User: What is the target?

Reply: It is a RimJ/RimL family N-acetyltransferase from Alphaproteobacteria, possibly just one domain of it. Every structure and binding effect here is computed rather than measured.

User: The target's sequence is MPIPTVRLRAPCDTDVEARMIHPPSPEILRMYGYTGKFAGATSRRAAEQWLQQIRESDWGQVIEVDGRLAGQVRLHDLNREDRRARLAIGLVAEAFLGRGIGRAAIALALEQAFGEMGLHRVDLRVLAFNARAIRCYEAAGFRREGVERETVLMDGVWQDDVIMSILEGEYRTCKHADEA

The starting binder, a three-helix minibinder, is MTEEEFEKKIKKLNEEGAKAFDKFMSGEYTDEQYDAFIKKQIEQFREVYKEYYGEDPEEYKEELDEEFEKELKKR

Backbone model:
Amino acid sequence: MPIPTVRLRAPCDTDVEARMIHPPSPEILRMYGYTGKFAGATSRRAAEQWLQQIRESDWGQVIEVDGRLAGQVRLHDLNREDRRARLAIGLVAEAFLGRGIGRAAIALALEQAFGEMGLHRVDLRVLAFNARAIRCYEAAGFRREGVERETVLMDGVWQDDVIMSILEGEYRTCKHADEA
Amino acid sequence: MTEEEFEKKIKKLNEEGAKAFDKFMSGEYTDEQYDAFIKKQIEQFREVYKEYYGEDPEEYKEELDEEFEKELKKR
């Protein structure tokens, strides 16, 4: 079974066309709380907005798998005084799910966060029903720390966000163990 | 079509996409072969969505894109 080669790179203008080849995924978008209608294709405007989101983040990269655009990962809401930022990650197609791509991208982002960026804390929000994503974040060393109650309305039902975080000391302990 | 039929068709298309990606990663598909598969799959998704909603998804693209971006930014 092939193992994906995951790397992160800066966005470029040709990523607009590359993003457009992946239609919106109902499964992926529902994990972000979207419940509206779905288009059968990603428009140029949507792809441009997707790319701009990466460019306007404090730190943002395209996730590339075996040379193909697969998603994005960002650190945003950077607070330099408190040395913290928020992680956001998303893959663009269901074909990329369940292959360790997200986990590899998270690991690379944390290496940047706790390395060059000198952060103490990285946190994130994830919908409570998204058990797969929560397990992925736990495997990357994140811990559950709280719940933002009833923050998202989906089809008339209020959903909670789980708050998860990883501290620099926890990251370094985990990374040291892996290297030994 | 029903919601159940729609979800089944979308699931099938996604499973086919996963298999094609495996072929690309293994080297069975060249870049050109994978690109050709992707072009075909884009049209297959558009057809399923048109059948389910009863309308051409292209005509509603801008409204859907705005809602999509709003939801992403909330996170």
């Amino acid at each position: 079974m092939p193992i994906p080669t995951v790397r992160l790179r800066a966005p470029c203008d040709t990523d607009v066309e590359a993003r457009m080849i992946h239609p919106p995924s109902p499964e992926i978008l529902r994990m972000y709380g979207y419940t509206g209608k779905f288009a059968g294709a990603t428009s140029r405007r949507a792809a441009e907005q997707w790319l701009q989101q990466i460019r306007e983040s404090d730190w943002g990269q395209v996730i590339e798998v075996d040379g193909r655009l697969a998603g994005q990962v960002r650190l945003h809401d950077l607070n330099r005084e408190d040395r913290r930022a928020r992680l956001a990650i998303g893959l663009v197609a269901e074909a990329f799910l369940g292959r360790g791509i997200g986990r590899a991208a998270i690991a690379l982002a944390l290496e940047q966060a706790f390395g060059e960026m000198g952060l103490h804390r990285v946190d994130l929000r994830v919908l409570a029903f998204n058990a797969r994503a929560i397990r992925c974040y736990e495997a990357a060393g994140f811990r559950r720390e709280g719940v933002e109650r009833e923050t998202v309305l989906m089809d008339g039902v209020w959903q909670d966000d789980v708050i998860m975080s990883i501290l620099e000391g926890e990251y370094r302990t985990c990374k040291h163990a892996d290297e030994a | 079509m029903t919601e159940e039929e729609f979800e089944k068709k979308i699931k099938k298309l996604n499973e086919e996409g996963a298999k094609a990606f495996d072929k690309f990663m293994s080297g069975e598909y060249t870049d050109e072969q994978y690109d050709a598969f992707i072009k075909k799959q884009i049209e297959q998704f558009r057809e399923v969505y048109k059948e389910y909603y009863g309308e051409d998804p292209e005509e509603y693209k801008e409204e859907l894109d705005e809602e999509f971006e709003k939801e992403l930014k909330k996170r």

Where does it sit?

Reply: Mainly along the target's helices and loops from Ile21 to Gln53, and beside Arg68 and Glu94 to Arg99. Each trial makes substitutions in the binder and is compared with the reference, the best design so far.

User: In helix 1, Gly17 grazes target Ala95, and Phe21 rests against target Val65, Phe96 and Arg99. How does predicted affinity change with glycine 17 to valine and phenylalanine 21 to isoleucine?

Reply: It falls sharply, and no reliable complex emerges. Isoleucine may fill the ring's space poorly, or valine may crowd the target.

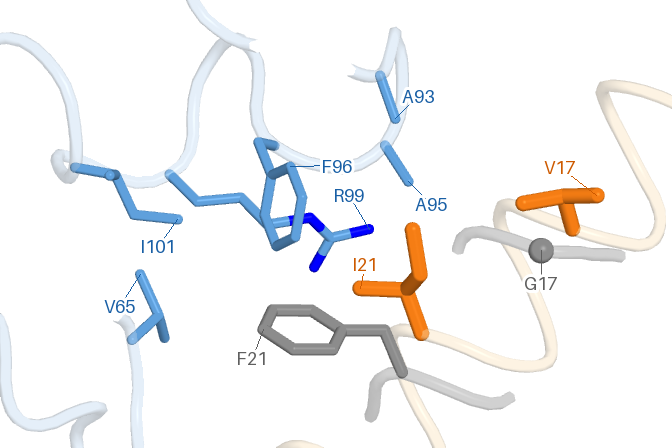
Glycine 17 to valine and phenylalanine 21 to isoleucine near target Val65, Ala95 and Phe96, with old side chains gray, new ones orange and target residues blue. Throughout, dashed lines are the polar contacts of just the one model drawn; some don't hold up in repeat predictions, and the text doesn't count them.

User: Helix 2's Ile42 touches target Ile21, and helix 3's Glu62 brushes target Arg45. What do isoleucine 42 to alanine and glutamate 62 to aspartate do to affinity?

Reply: They raise it in the prediction, making this the reference. Ala42 meets target Pro23, Asp62 has no lasting partner, and binder Tyr60 gains a hydrogen bond to target Phe38's backbone. A smaller residue 42 may let the binder settle better.

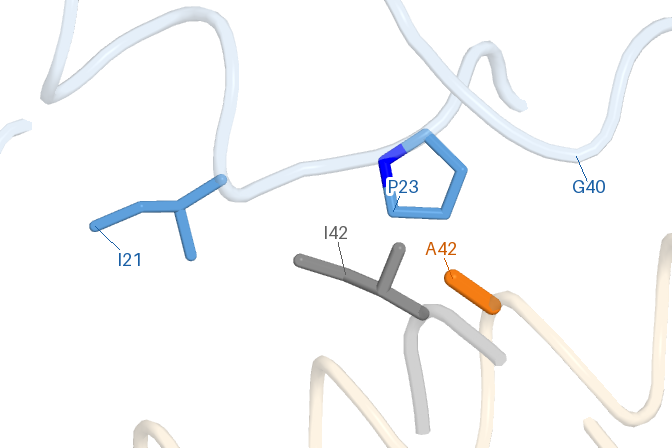
Isoleucine 42 to alanine near target Ile21 and Pro23.

User: In helix 3, Asp65 hydrogen-bonds to target Ser43, and Leu72 lies against target Gln53. Would aspartate 65 to leucine and leucine 72 to lysine hurt binding?

Reply: Yes, they are predicted to hurt, so the reference stays. Leu65 touches target Pro24, Leu29 and Ala46, and Lys72 shifts to target Tyr32. Leucine's side chain cannot hydrogen-bond, which may contribute.

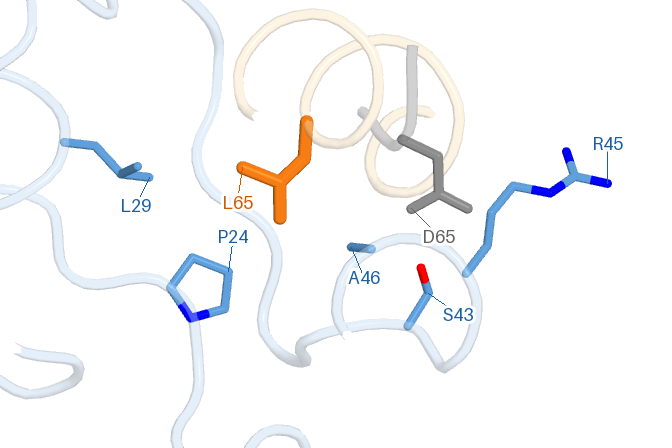
Aspartate 65 to leucine near target Leu29, Ser43 and Ala46.

User: Helix 2's Asp35 forms a salt bridge with target Arg68, and helix 3's Glu71 touches target Tyr34. Is the variant with aspartate 35 to serine and glutamate 71 to tyrosine predicted to bind more strongly?

Reply: Yes, it appears to, and it becomes the reference. Ser35 hydrogen-bonds to Arg68, while Tyr71 spans target Leu29, Tyr32 and Tyr34. A ring plausibly suits that hydrophobic patch better than a carboxylate, though either substitution could be responsible.

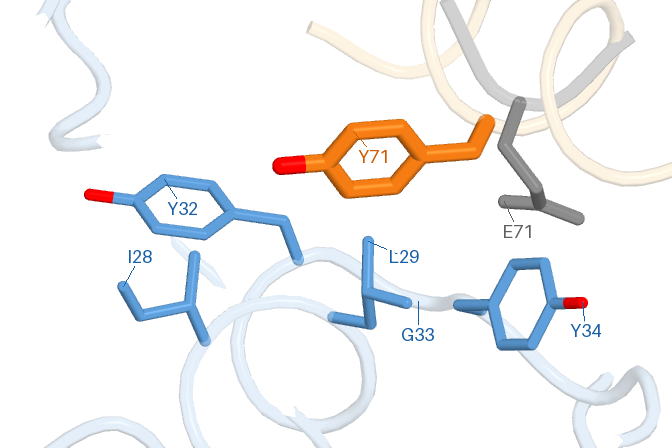
Glutamate 71 to tyrosine near target Leu29, Tyr32 and Tyr34.

User: In helix 3, Asp62 has no steady partner, and Leu64 contacts target Lys37 and Ala39. Describe the effect of aspartate 62 to glutamate and leucine 64 to serine.

Reply: Predicted affinity drops steeply, with no dependable placement of the binder. Both are discarded, and there are no contacts to show which is at fault.

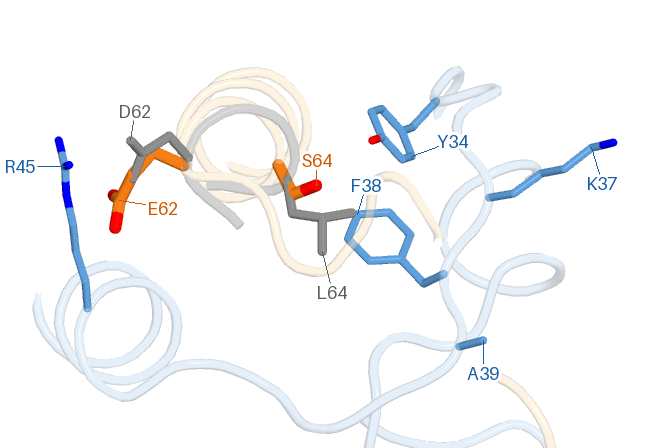
Aspartate 62 to glutamate and leucine 64 to serine near target Lys37, Ala39 and Arg45.

User: In helix 2, Tyr34 leans on target Arg68, and Ile38 on target Ile21 and His22. What do tyrosine 34 to phenylalanine and isoleucine 38 to aspartate do?

Reply: They greatly reduce predicted affinity. Phe34 keeps its contact, and Asp38 even forms a salt bridge with Arg68. Placing a charge against hydrophobic Ile21 may cost more than that bridge returns.

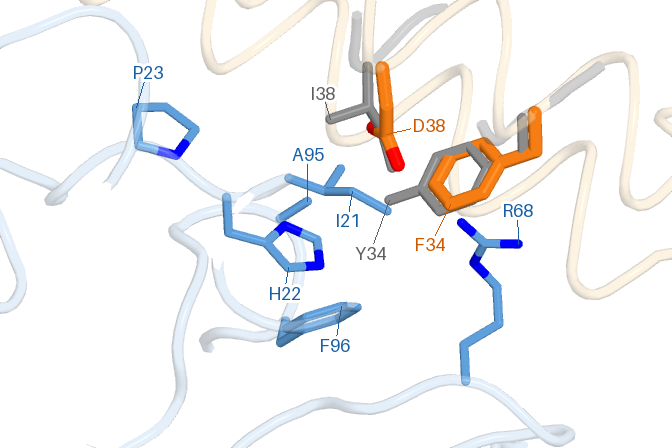
Tyrosine 34 to phenylalanine and isoleucine 38 to aspartate near target Ile21 and Arg68.

User: Helix 1's Asn14 touches target Glu94, and helix 2's Asp31 pairs with target Arg68. Would asparagine 14 to glutamate and aspartate 31 to histidine hurt?

Reply: Yes, badly, according to the prediction. Glu14 brings its negative charge close to Glu94's, and His31 replaces a salt bridge with a hydrogen bond. Both plausibly worsen the charge match.

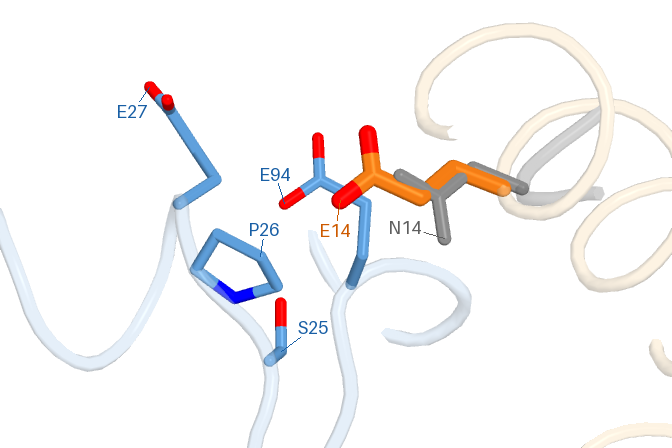
Asparagine 14 to glutamate near target Glu94.

User: Ala42 meets target Pro23, while Asp65 contacts target Ser43 and Arg45. Do alanine 42 to valine and aspartate 65 to arginine give stronger predicted binding?

Reply: No, it appears far weaker, and the binder's position becomes uncertain. Arginine could repel Arg45, and valine could crowd Pro23.

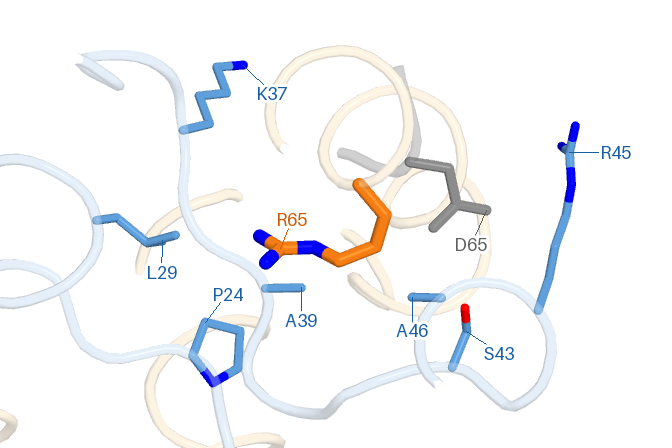
Aspartate 65 to arginine near target Ser43 and Arg45.

User: Helix 3's Phe68 rests on target Ala46 and Trp50, and the terminal Arg75 skims target Arg74 and His76. Describe the effect of phenylalanine 68 to leucine and arginine 75 to valine.

Reply: Predicted affinity falls. Leu68 moves to target Leu29 and Tyr34, and Val75 touches target Tyr32. Losing the aromatic contact with Trp50 may be the cost.

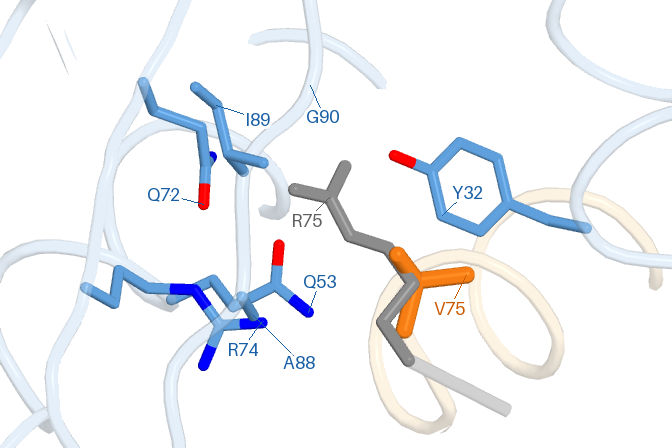
Arginine 75 to valine near target Tyr32 and Arg74.

User: With Asn14 against target Glu94 and Ile38 against target Ile21 and His22, what do asparagine 14 to phenylalanine and isoleucine 38 to leucine do?

Reply: They cut predicted affinity heavily. Leu38 keeps the same partners, and Phe14 adds target Ser25 and Pro26, but binder Tyr53 and Tyr60 lose their hydrogen bonds to target Phe38's backbone. The altered shapes may shift the binder.

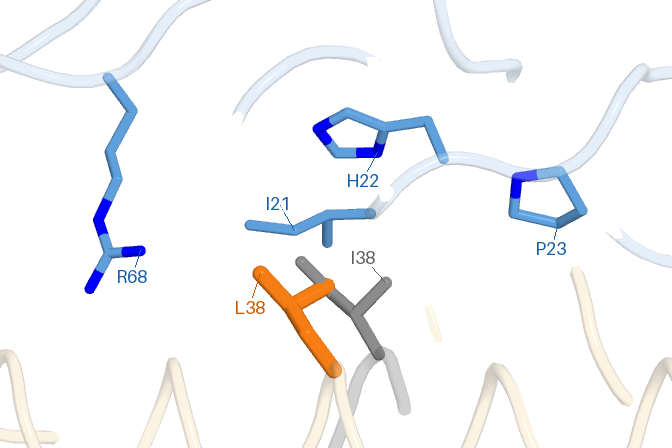
Isoleucine 38 to leucine near target Ile21 and His22.

User: Helix 1's Ile10 grazes target Pro26, and helix 2's Tyr53 hydrogen-bonds to target Phe38's backbone. Would isoleucine 10 to valine and tyrosine 53 to tryptophan hurt?

Reply: Yes, weaker binding is expected. Val10 remains peripheral, while Trp53 lies against target Lys37 and Phe38 without the hydrogen bond. Binder Tyr60 loses its bond too, suggesting the hydroxyls matter.

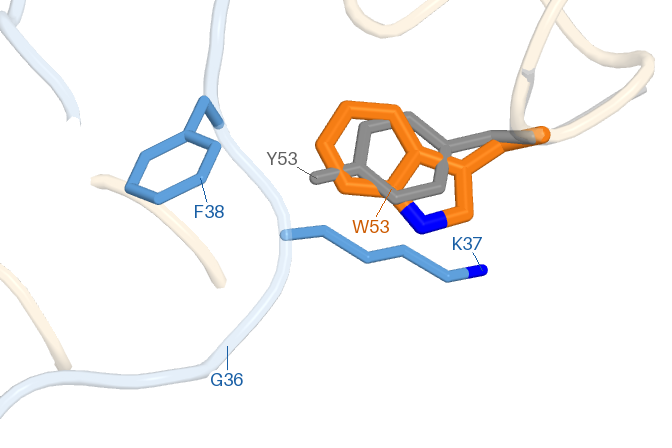
Tyrosine 53 to tryptophan near target Lys37 and Phe38.

User: In helix 1, Phe6 brushes target Arg30 and Phe38, and Asp22 forms a salt bridge with target Arg99. Do phenylalanine 6 to tryptophan and aspartate 22 to glutamine strengthen predicted binding?

Reply: No, it appears much weaker, with no trustworthy arrangement of the pair. Neutral glutamine cannot keep the salt bridge, though tryptophan's bulk might also interfere.

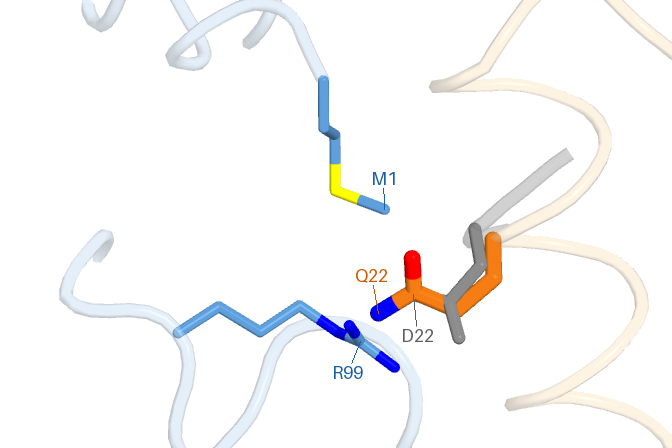
Aspartate 22 to glutamine near target Met1 and Arg99.

User: Helix 1's Glu7 pairs with target Arg30, and Ala42 meets target Pro23. How does predicted affinity respond to glutamate 7 to methionine and alanine 42 to isoleucine?

Reply: It falls. Met7 finds no steady partner, while Ile42 touches target Ile21, Pro23, Gly40 and Ala41. The lost salt bridge or the restored bulk could explain it.

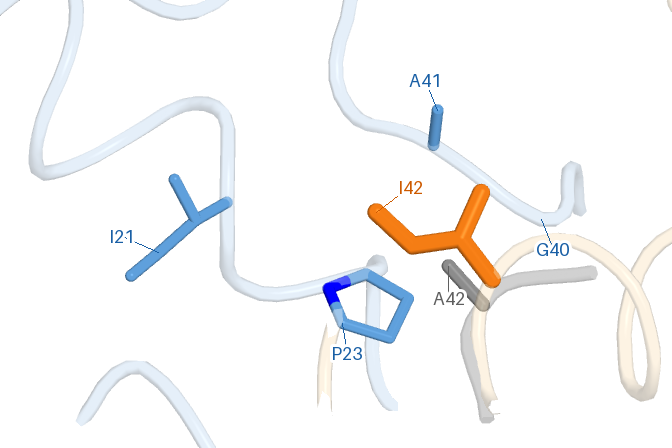
Alanine 42 to isoleucine near target Ile21, Pro23 and Gly40.

User: In helix 3, Lys61 makes no lasting contact, and Leu64 touches target Lys37 and Ala39. What do lysine 61 to alanine and leucine 64 to serine do?

Reply: They raise predicted affinity, giving a new reference. Ala61 stays free of the target, and Ser64 hydrogen-bonds to Lys37's backbone, which may help. The same serine fared very poorly alongside Glu62 and Lys61, so its effect seems to depend on its neighbors.

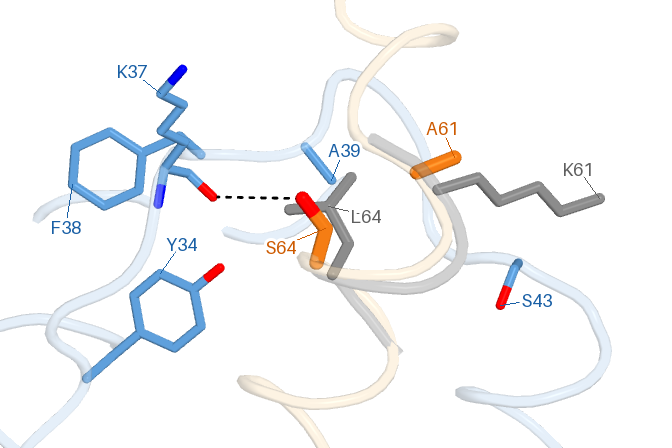
Lysine 61 to alanine and leucine 64 to serine near target Lys37 and Ala39.

User: Helix 2's Tyr49 covers target Pro26 and Phe38 to Gly40, and Phe68 contacts target Leu29, Ala46 and Trp50. Would tyrosine 49 to lysine and phenylalanine 68 to valine hurt?

Reply: Yes, the predicted loss is large, and no convincing complex forms. Removing both rings probably strips away too much hydrophobic contact.

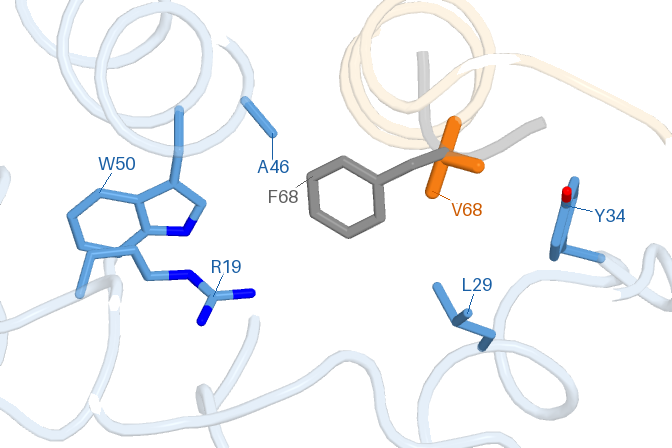
Phenylalanine 68 to valine near target Leu29, Ala46 and Trp50.

User: Helix 3's Tyr60 hydrogen-bonds to target Phe38's backbone, and Tyr71 spans target Leu29, Tyr32 and Tyr34. Do tyrosine 60 to methionine and tyrosine 71 to valine give stronger predicted binding?

Reply: No, it appears far weaker. Met60 touches target Lys37 but lacks the hydrogen bond, and Val71 no longer reaches Leu29. Both losses may count.

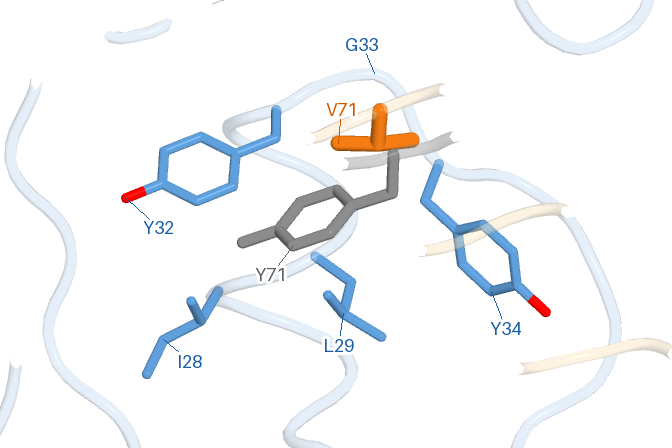
Tyrosine 71 to valine near target Leu29, Tyr32 and Tyr34.

User: Which design comes out best?

Reply: The one carrying Ser35, Ala42, Ala61, Asp62, Ser64 and Tyr71, which is predicted to bind far better than the start: MTEEEFEKKIKKLNEEGAKAFDKFMSGEYTDEQYSAFIKKQAEQFREVYKEYYGEDPEEYADESDEEFEKYLKKR

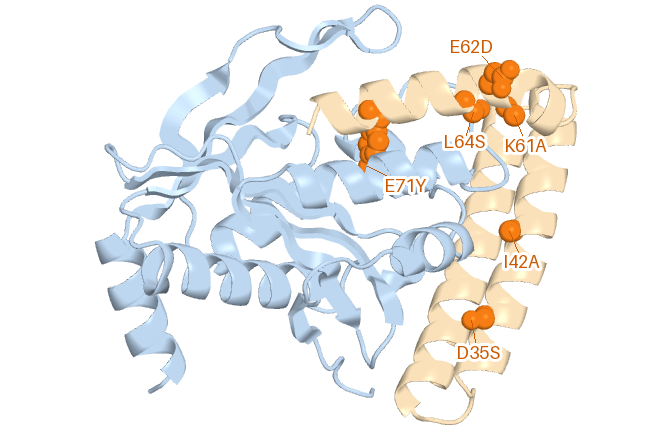
The final complex, with the target pale blue, the binder pale orange and side chains that differ from the start as orange spheres.

User: What does this target want from a binder?

Reply: Substitutions come in pairs, so individual roles are inferred. The predictions favor aromatic rings on the hydrophobic patches: binder Phe21 by target Phe96, Tyr49 by Phe38, Phe68 by Trp50, and Tyr71 by Leu29 and Tyr32. They also favor binder Tyr53 and Tyr60 hydrogen-bonding to the target's Phe38 backbone, and Ile38 against target Ile21.

Acidic side chains at binder positions 7, 22, 31 and 65 suit target Arg30, Arg99, Arg68 and Arg45, respectively. Small residues appear to suit binder positions 35 and 42, and 61 and 64 together.

The predictions argue against shrinking those rings, dropping those hydrogen bonds or salt bridges, putting a charge at binder position 38, or placing an acid or a bulky ring at position 14, beside target Glu94.